Substitutions in a minibinder against a Caudoviricetes tail terminator

The binder covered a surface of the Caudoviricetes tail terminator made of strands, loops and parts of helices, where tryptophan, methionine and proline lay among glycines, serines and charged side chains.

Target sequence: MGYNVEATAVEVTIPAAKLPEALAALKALNQRDDLKTGGSSTGEKWFAWMDPDYDKNLHTVEDIMQEVGFQDNEMTAEGFRLGWYDSKTGGEEHFLRALAPFVDEGSYVEWEGEDRAKWRNVFRGGEMLTQTGTVTYEED

Starting minibinder, 68 residues: RLTREEAERLFEEYAGEGSSGLFYILIQLSRSHLPPEERGRVWQIFKRLPDDEEEAFVRALADAVFAQ

Predicted complex (target, then binder):
């Protein structure tokens, strides 16, 4: 059971120079059990749809964000560019927020949920802001 | 590289933990036996399955990757 979300527009980049710190931030996030919705009956906690030990088993921002659910991510000499997302929601918000200090100013992701809810994450001043979207139709 | 015996132990430990446990097994199989370009597609398929089809999908992948 789950709720499907789609990134209808993605413009998120991280300069190559910031990638080591971005990676460390994504790995450190695995200590935040309070943000996790997956788990076992014996009390283990993990981010939904992710390896409980992703911080030990994955070694790049690209690999971690792919496991979060972002596809066709690009890694070049200039840096990292986030790809598309169209699957069940899980912890993607928390991973994006963890990247916020390292993301190029003005980056954003626009989202649509399966119930047509619309929202946008905007990266500004080292933080991630969330904006609610609505659709309006102009009358004559 | 994950062996069949190791995979069987993963099923014993995690298959009873619902979708999260089955997805963990899927991650281990796909990272060990699938090229990177196929992993995301397989994960997307799993995420869209009805809950009662998830275990069969993961077991079918295990059978396929350990076949010669």
């Amino acid at each position: 059971m789950g709720y499907n979300v789609e990134a209808t527009a993605v413009e998120v980049t991280i300069p190559a120079a910031k990638l080591p710190e971005a990676l460390a931030a994504l790995k450190a996030l695995n200590q935040r059990d309070d943000l996790k919705t997956g788990g076992s009956s014996t009390g283990e906690k993990w981010f939904a749809w992710m390896d409980p030990d992703y911080d030990k088993n994955l070694h790049t921002v690209e690999d971690i964000m792919q496991e979060v659910g972002f596809q066709d991510n690009e890694m070049t000499a200039e840096g990292f560019r986030l790809g598309w997302y169209d699957s069940k929601t899980g912890g993607e918000e928390h991973f994006l927020r963890a990247l916020a200090p390292f993301v190029d100013e003005g980056s954003y992701v626009e989202w649509e949920g399966e119930d047509r809810a619309k929202w946008r994450n905007v990266f500004r001043g080292g933080e991630m802001l969330t904006q609610t979207g609505t659709v309006t139709y102009e009358e004559d | 590289r994950l062996t069949r015996e190791e995979a069987e132990r993963l099923f014993e430990e995690y298959a009873g933990e619902g979708s999260s446990g089955l997805f963990y097994i899927l991650i281990q199989l796909s990272r060990s036996h699938l090229p990177p370009e196929e992993r995301g597609r397989v994960w997307q398929i799993f995420k869209r399955l009805p809950d009662d089809e998830e275990e069969a999908f993961v077991r079918a992948l295990a059978d396929a990757v350990f076949a010669q």

None of these binders was made or assayed; every structure and binding effect is a prediction. Each trial modified the parent sequence, the best design up to that point, and substitutions were carried forward only where stated. Residues belong to the binder unless marked as the target's.

1. Y14H in helix 1 and W43Y in helix 3 were evaluated together. The old contacts were unknown because the starting design could not be placed reliably on the target. This binder was predicted to bind far more strongly and became the parent sequence. H14 grazed target S41 and T42, while Y43 lay against target M50, D51 and E67 and hydrogen-bonded to that aspartate. Tyrosine plausibly suited this partly polar patch, but neither substitution was isolated.

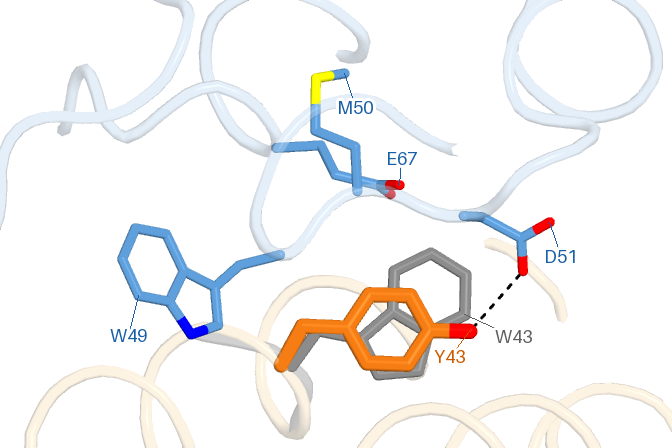
W43Y near target W49, M50, D51 and E67, with the old binder overlaid on the new pose, the old side chain gray, the new one orange and target residues blue. The close-ups each come from a single predicted structure, whose polar contacts are dashed; the description keeps to bonds found in a majority of the models.

2. R48S removed a helix 3 arginine that hydrogen-bonded to the backbone of target D86. Relative to the parent sequence, it was predicted to bind better, and it was carried forward. S48 made no lasting target contact, so the contacts did not explain the gain.

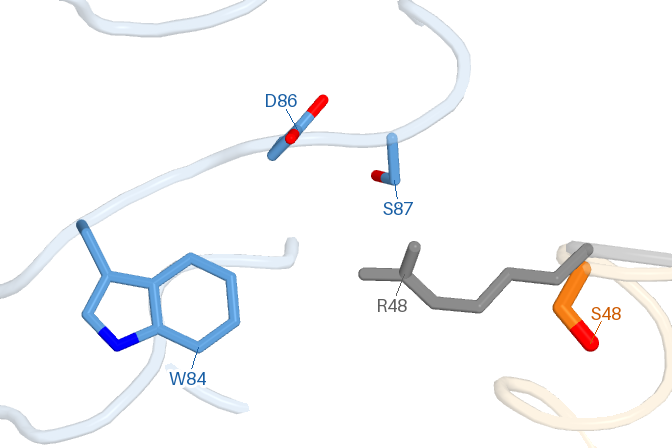
R48S beside target W84, D86 and S87.

3. H14K and S20Q changed two lightly engaged residues: H14 by target S41 and T42, and S20, in helix 2, by target G39 and W46. Against the parent sequence, modelled binding was far weaker. K14 lost contact and Q20 only brushed target T37, G38 and W49, although salt bridges to target K88 appeared elsewhere. Glutamine may have been too long, but lysine could also have contributed.

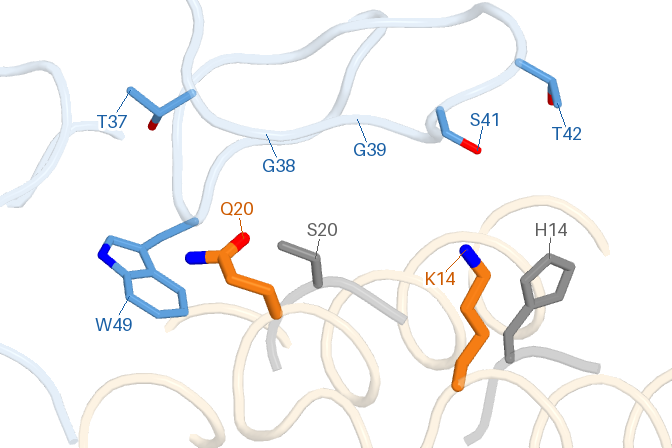
S20Q and H14K with target T37, G38, G39, S41, T42 and W49.

4. I27L altered a helix 2 residue resting on target W46 and P52. Introduced into the parent sequence, it produced a predicted loss in binding. Leucine reached the same two residues, suggesting that isoleucine's shape, branched next to the backbone, fitted them better.

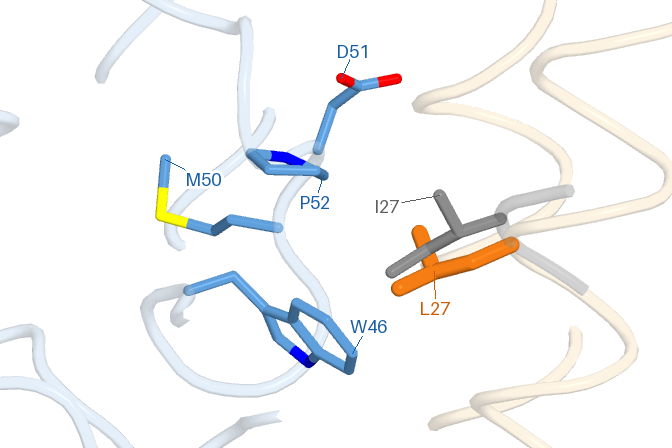
I27L against target W46 and P52.

5. P36T and Q44Y both fell in helix 3, where P36 touched target N57 and Q44 hydrogen-bonded to the backbone of target E67. The prediction classed the pair as affinity-neutral. T36 still met target N57, and Y44 gave up the hydrogen bond to lean on target Q71, perhaps an even exchange.

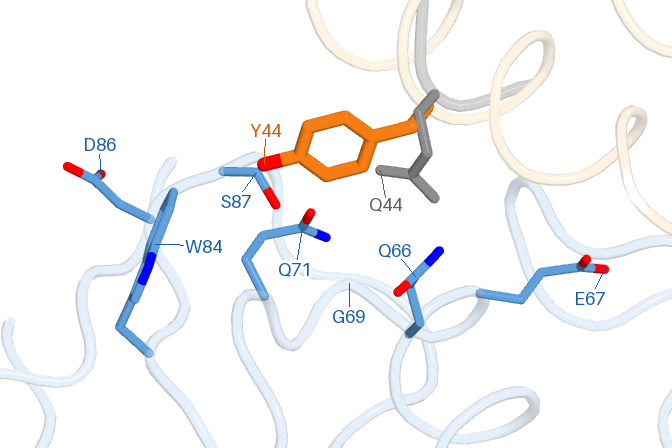
Q44Y near target Q66, E67 and Q71.

6. H14E replaced the histidine that skimmed target S41 and T42. Adding it was expected to leave binding about the same. E14 made only a glancing contact with target S41, consistent with a peripheral position that could accept a negative charge.

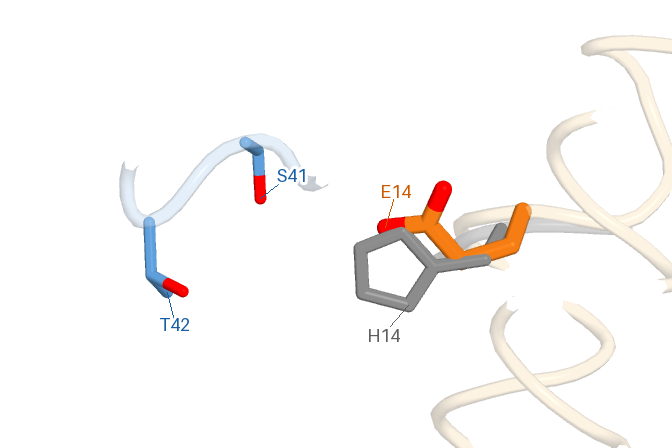
H14E beside target S41 and T42.

7. F23N was evaluated in helix 2, where phenylalanine nestled against target W46, W49 and M50. This binder was predicted to bind more weakly than the parent sequence. N23 scarcely reached the two tryptophans, and a small polar amide probably could not replace the ring's broad nonpolar surface.

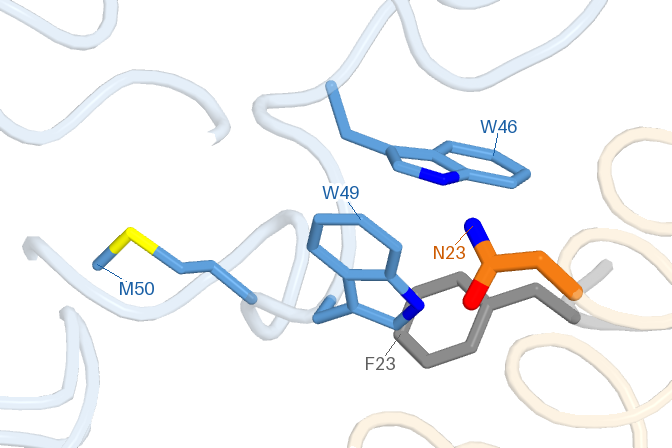
F23N facing target W46, W49 and M50.

8. K47E reversed a charge in helix 3. The lysine had lain against target W49 and K88, with hydrogen bonds to target V68, Y85, S87 and K88. Relative to the parent sequence, computed binding was about the same. E47 kept only the contact with target W49. New packing elsewhere, S19 against target W49 and Y43 against target P52, may have compensated, although other contacts were lost too.

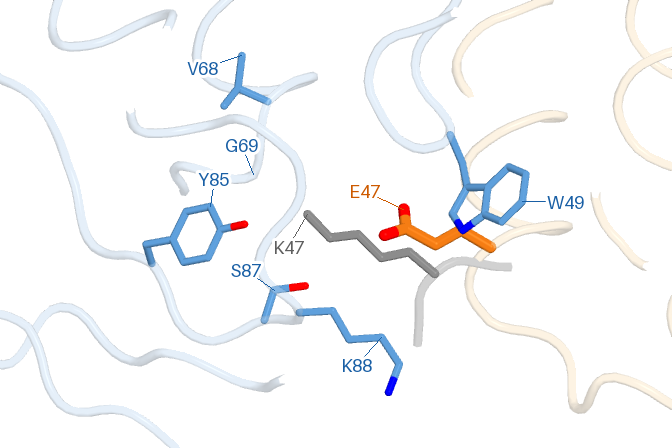
K47E among target W49, V68, Y85, S87 and K88.

9. R31H and K47V removed the helix 2 arginine's salt bridges to target E44 and D53, along with the hydrogen-bonding lysine beside target W49 and K88. Against the parent sequence, predicted binding was far weaker, and no reliable bound arrangement emerged. The lost salt bridges were a plausible cause, but so was valine's poor fit to a helix.

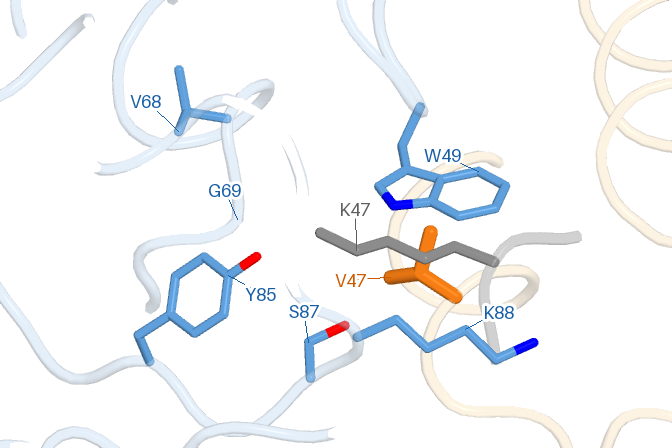
K47V with target W49, V68, Y85, S87 and K88.

10. I27M replaced the isoleucine lying on target W46 and P52. In the parent sequence, it produced a loss in modelled binding. Methionine kept both partners, but neighbouring F23 lost its contact with target W46. As with leucine, hydrophobic character without isoleucine's shape seemed insufficient.

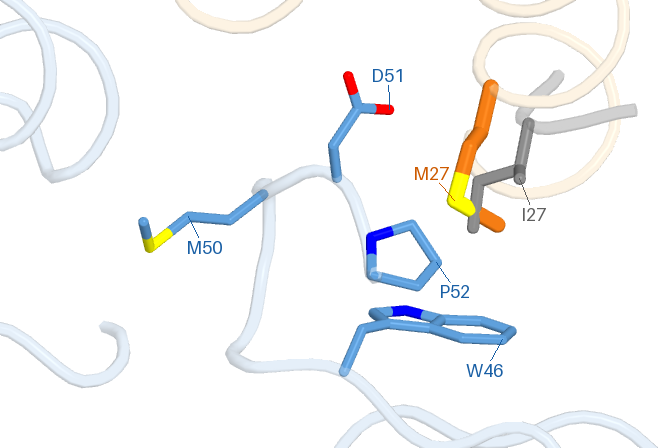
I27M against target W46 and P52.

11. D51L changed the binder's helix 4 aspartate, which hydrogen-bonded to the backbone of target M1. It was predicted to be affinity-reducing. Leucine rested against the same methionine, but nonpolar contact apparently did not repay the lost polar interaction.

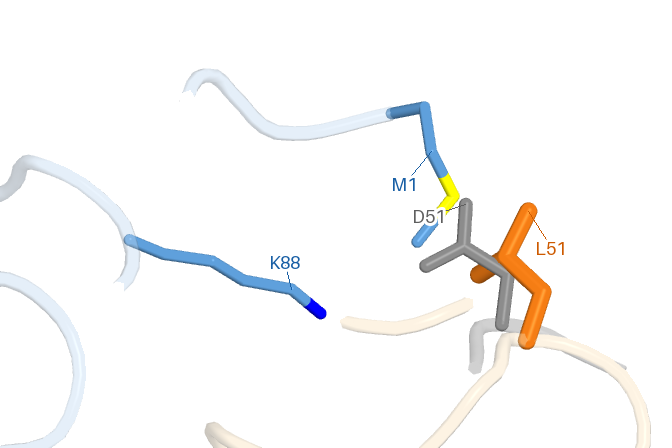
Binder D51L near target M1 and K88.

12. F23W enlarged the ring seated against target W46, W49 and M50. Adding it was expected to make binding far weaker. W23 retained both tryptophan contacts but not the methionine, and salt bridges appeared elsewhere. The contacts did not account for so large a loss; the bulkier ring may have fitted poorly.

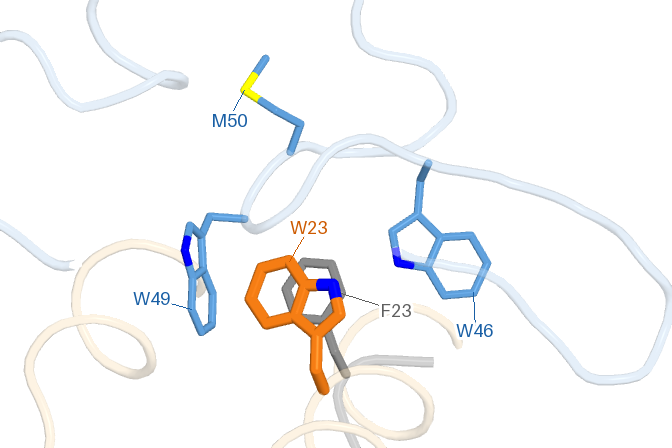
F23W facing target W46, W49 and M50.

13. K47D was evaluated at the lysine that engaged target W49, V68, Y85, S87 and K88. This binder was predicted to bind about as strongly as the parent sequence. Like glutamate, aspartate kept only the contact with target W49, suggesting that the lysine's hydrogen bonds were dispensable or readily offset.

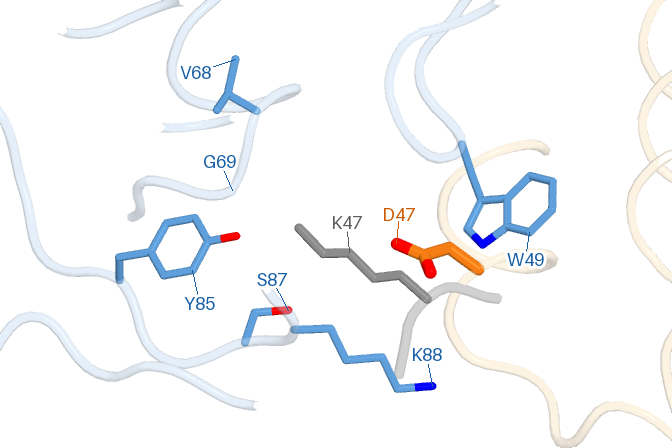
K47D among target W49, V68, Y85, S87 and K88.

14. E54D shortened a helix 4 side chain that just reached target K88. Relative to the parent sequence, it was expected to bind about equally well. D54 had no persistent target contact, while binder D51 gained a salt bridge to that lysine. The glutamate had probably contributed little.

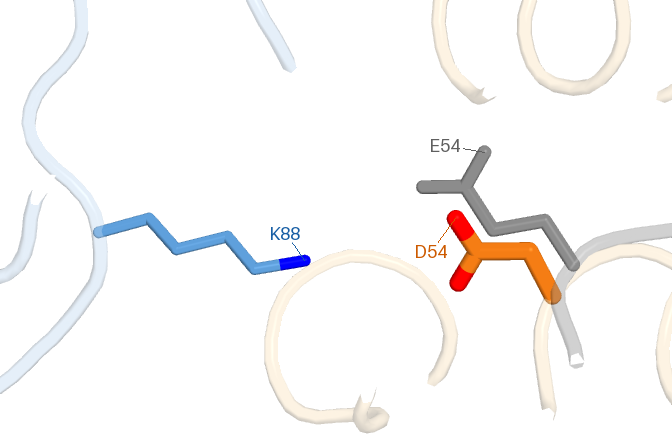
E54D near target K88.

15. F23P put proline in place of the ring contacting target W46, W49 and M50. Against the parent sequence, computed binding was far weaker, and the binder's placement became uncertain. Besides removing the aromatic surface, proline may have distorted helix 2, since it lacks a backbone hydrogen-bond donor.

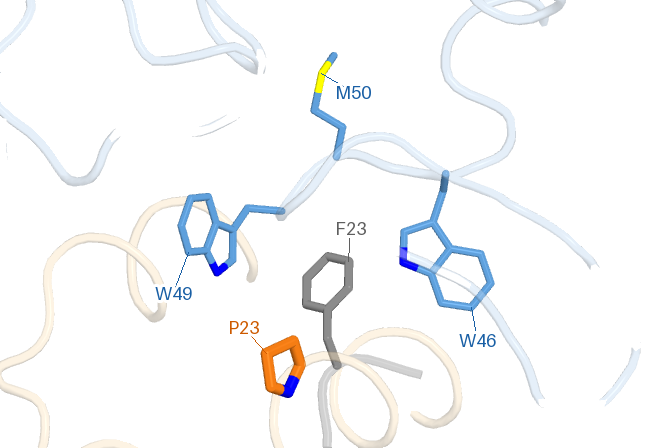
F23P with target W46, W49 and M50.

16. S20E replaced the serine that lightly touched target G39 and W46. Introduced into the parent sequence, it produced a predicted loss in binding. E20 left both partners and merely grazed target T37. Like glutamine, it may have been too long to settle against the strand.

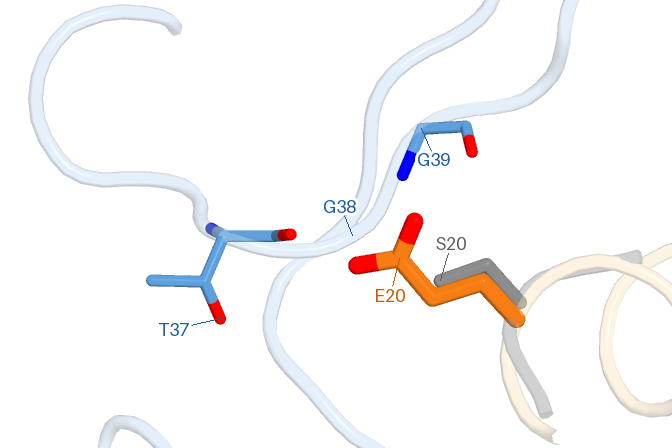
S20E beside target T37, G38 and G39.

17. Y24F and Y43W changed two tyrosines. Y24, in helix 2, covered target S40, T42 and W46, while Y43 met target M50, D51 and E67 and hydrogen-bonded to that aspartate. The pair was predicted to be strongly affinity-reducing, and no dependable complex remained. Either lost hydroxyl, or tryptophan's bulk, could have been responsible.

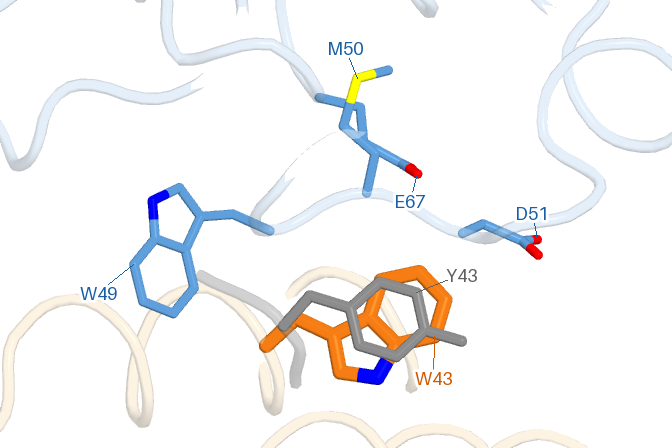
Y43W with target W49, M50, D51 and E67.

18. S20D put aspartate in place of the serine bordering target G39 and W46. Adding it was expected to make binding tighter, and it was carried forward. D20 packed against both residues and hydrogen-bonded to the backbone of target G39. Since glutamate carried the same charge and fared worse, the shorter reach was the likely advantage.

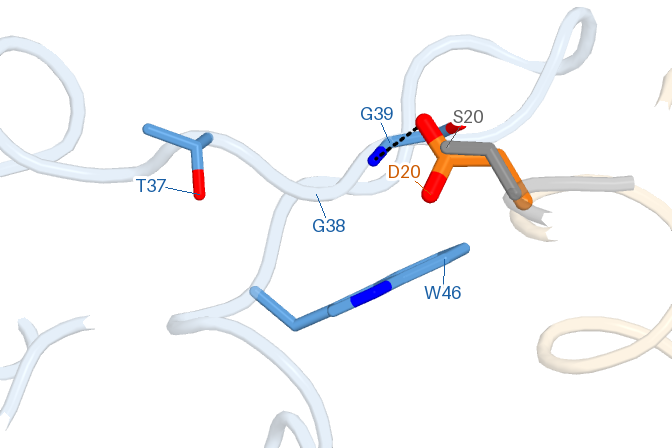
S20D beside target T37, G38, G39 and W46.

The highest-ranked variant carried Y14H, S20D, W43Y and R48S. It was predicted to bind far better than the start, with a confidently modelled interface.

Final sequence: RLTREEAERLFEEHAGEGSDGLFYILIQLSRSHLPPEERGRVYQIFKSLPDDEEEAFVRALADAVFAQ

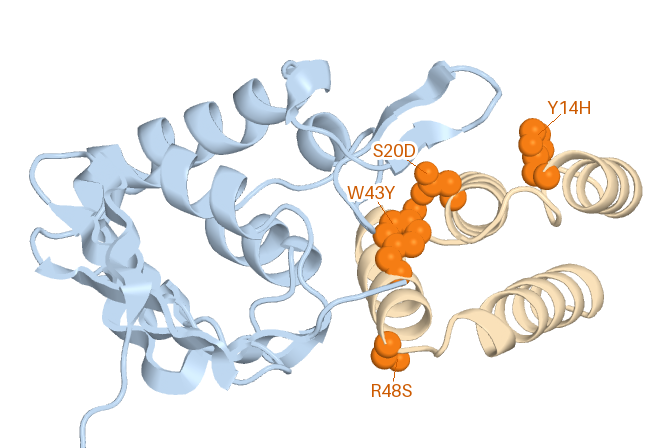
The final complex, with the target pale blue, the binder pale orange and the side chains that differ from the start as orange spheres.

The predictions favored a close fit of helix 2 around target W46: a short hydrogen-bond acceptor, aspartate, at position 20, phenylalanine at 23 and isoleucine at 27. Aspartate was preferred to leucine at binder position 51, and serine to arginine at 48. The best design also held Y24 against the target's strand residues, R31 between target E44 and D53, and Y43 against target M50, D51 and E67, although these three were changed only in paired substitutions.

The predictions tolerated glutamate at 14, either acidic residue at 47, aspartate at 54, and P36T with Q44Y. They disfavored longer side chains at 20, asparagine, tryptophan or proline at 23, and leucine or methionine at 27, as well as R31H with K47V and Y24F with Y43W. Around the target's tryptophans, the right size and shape appeared to matter as much as the right chemistry.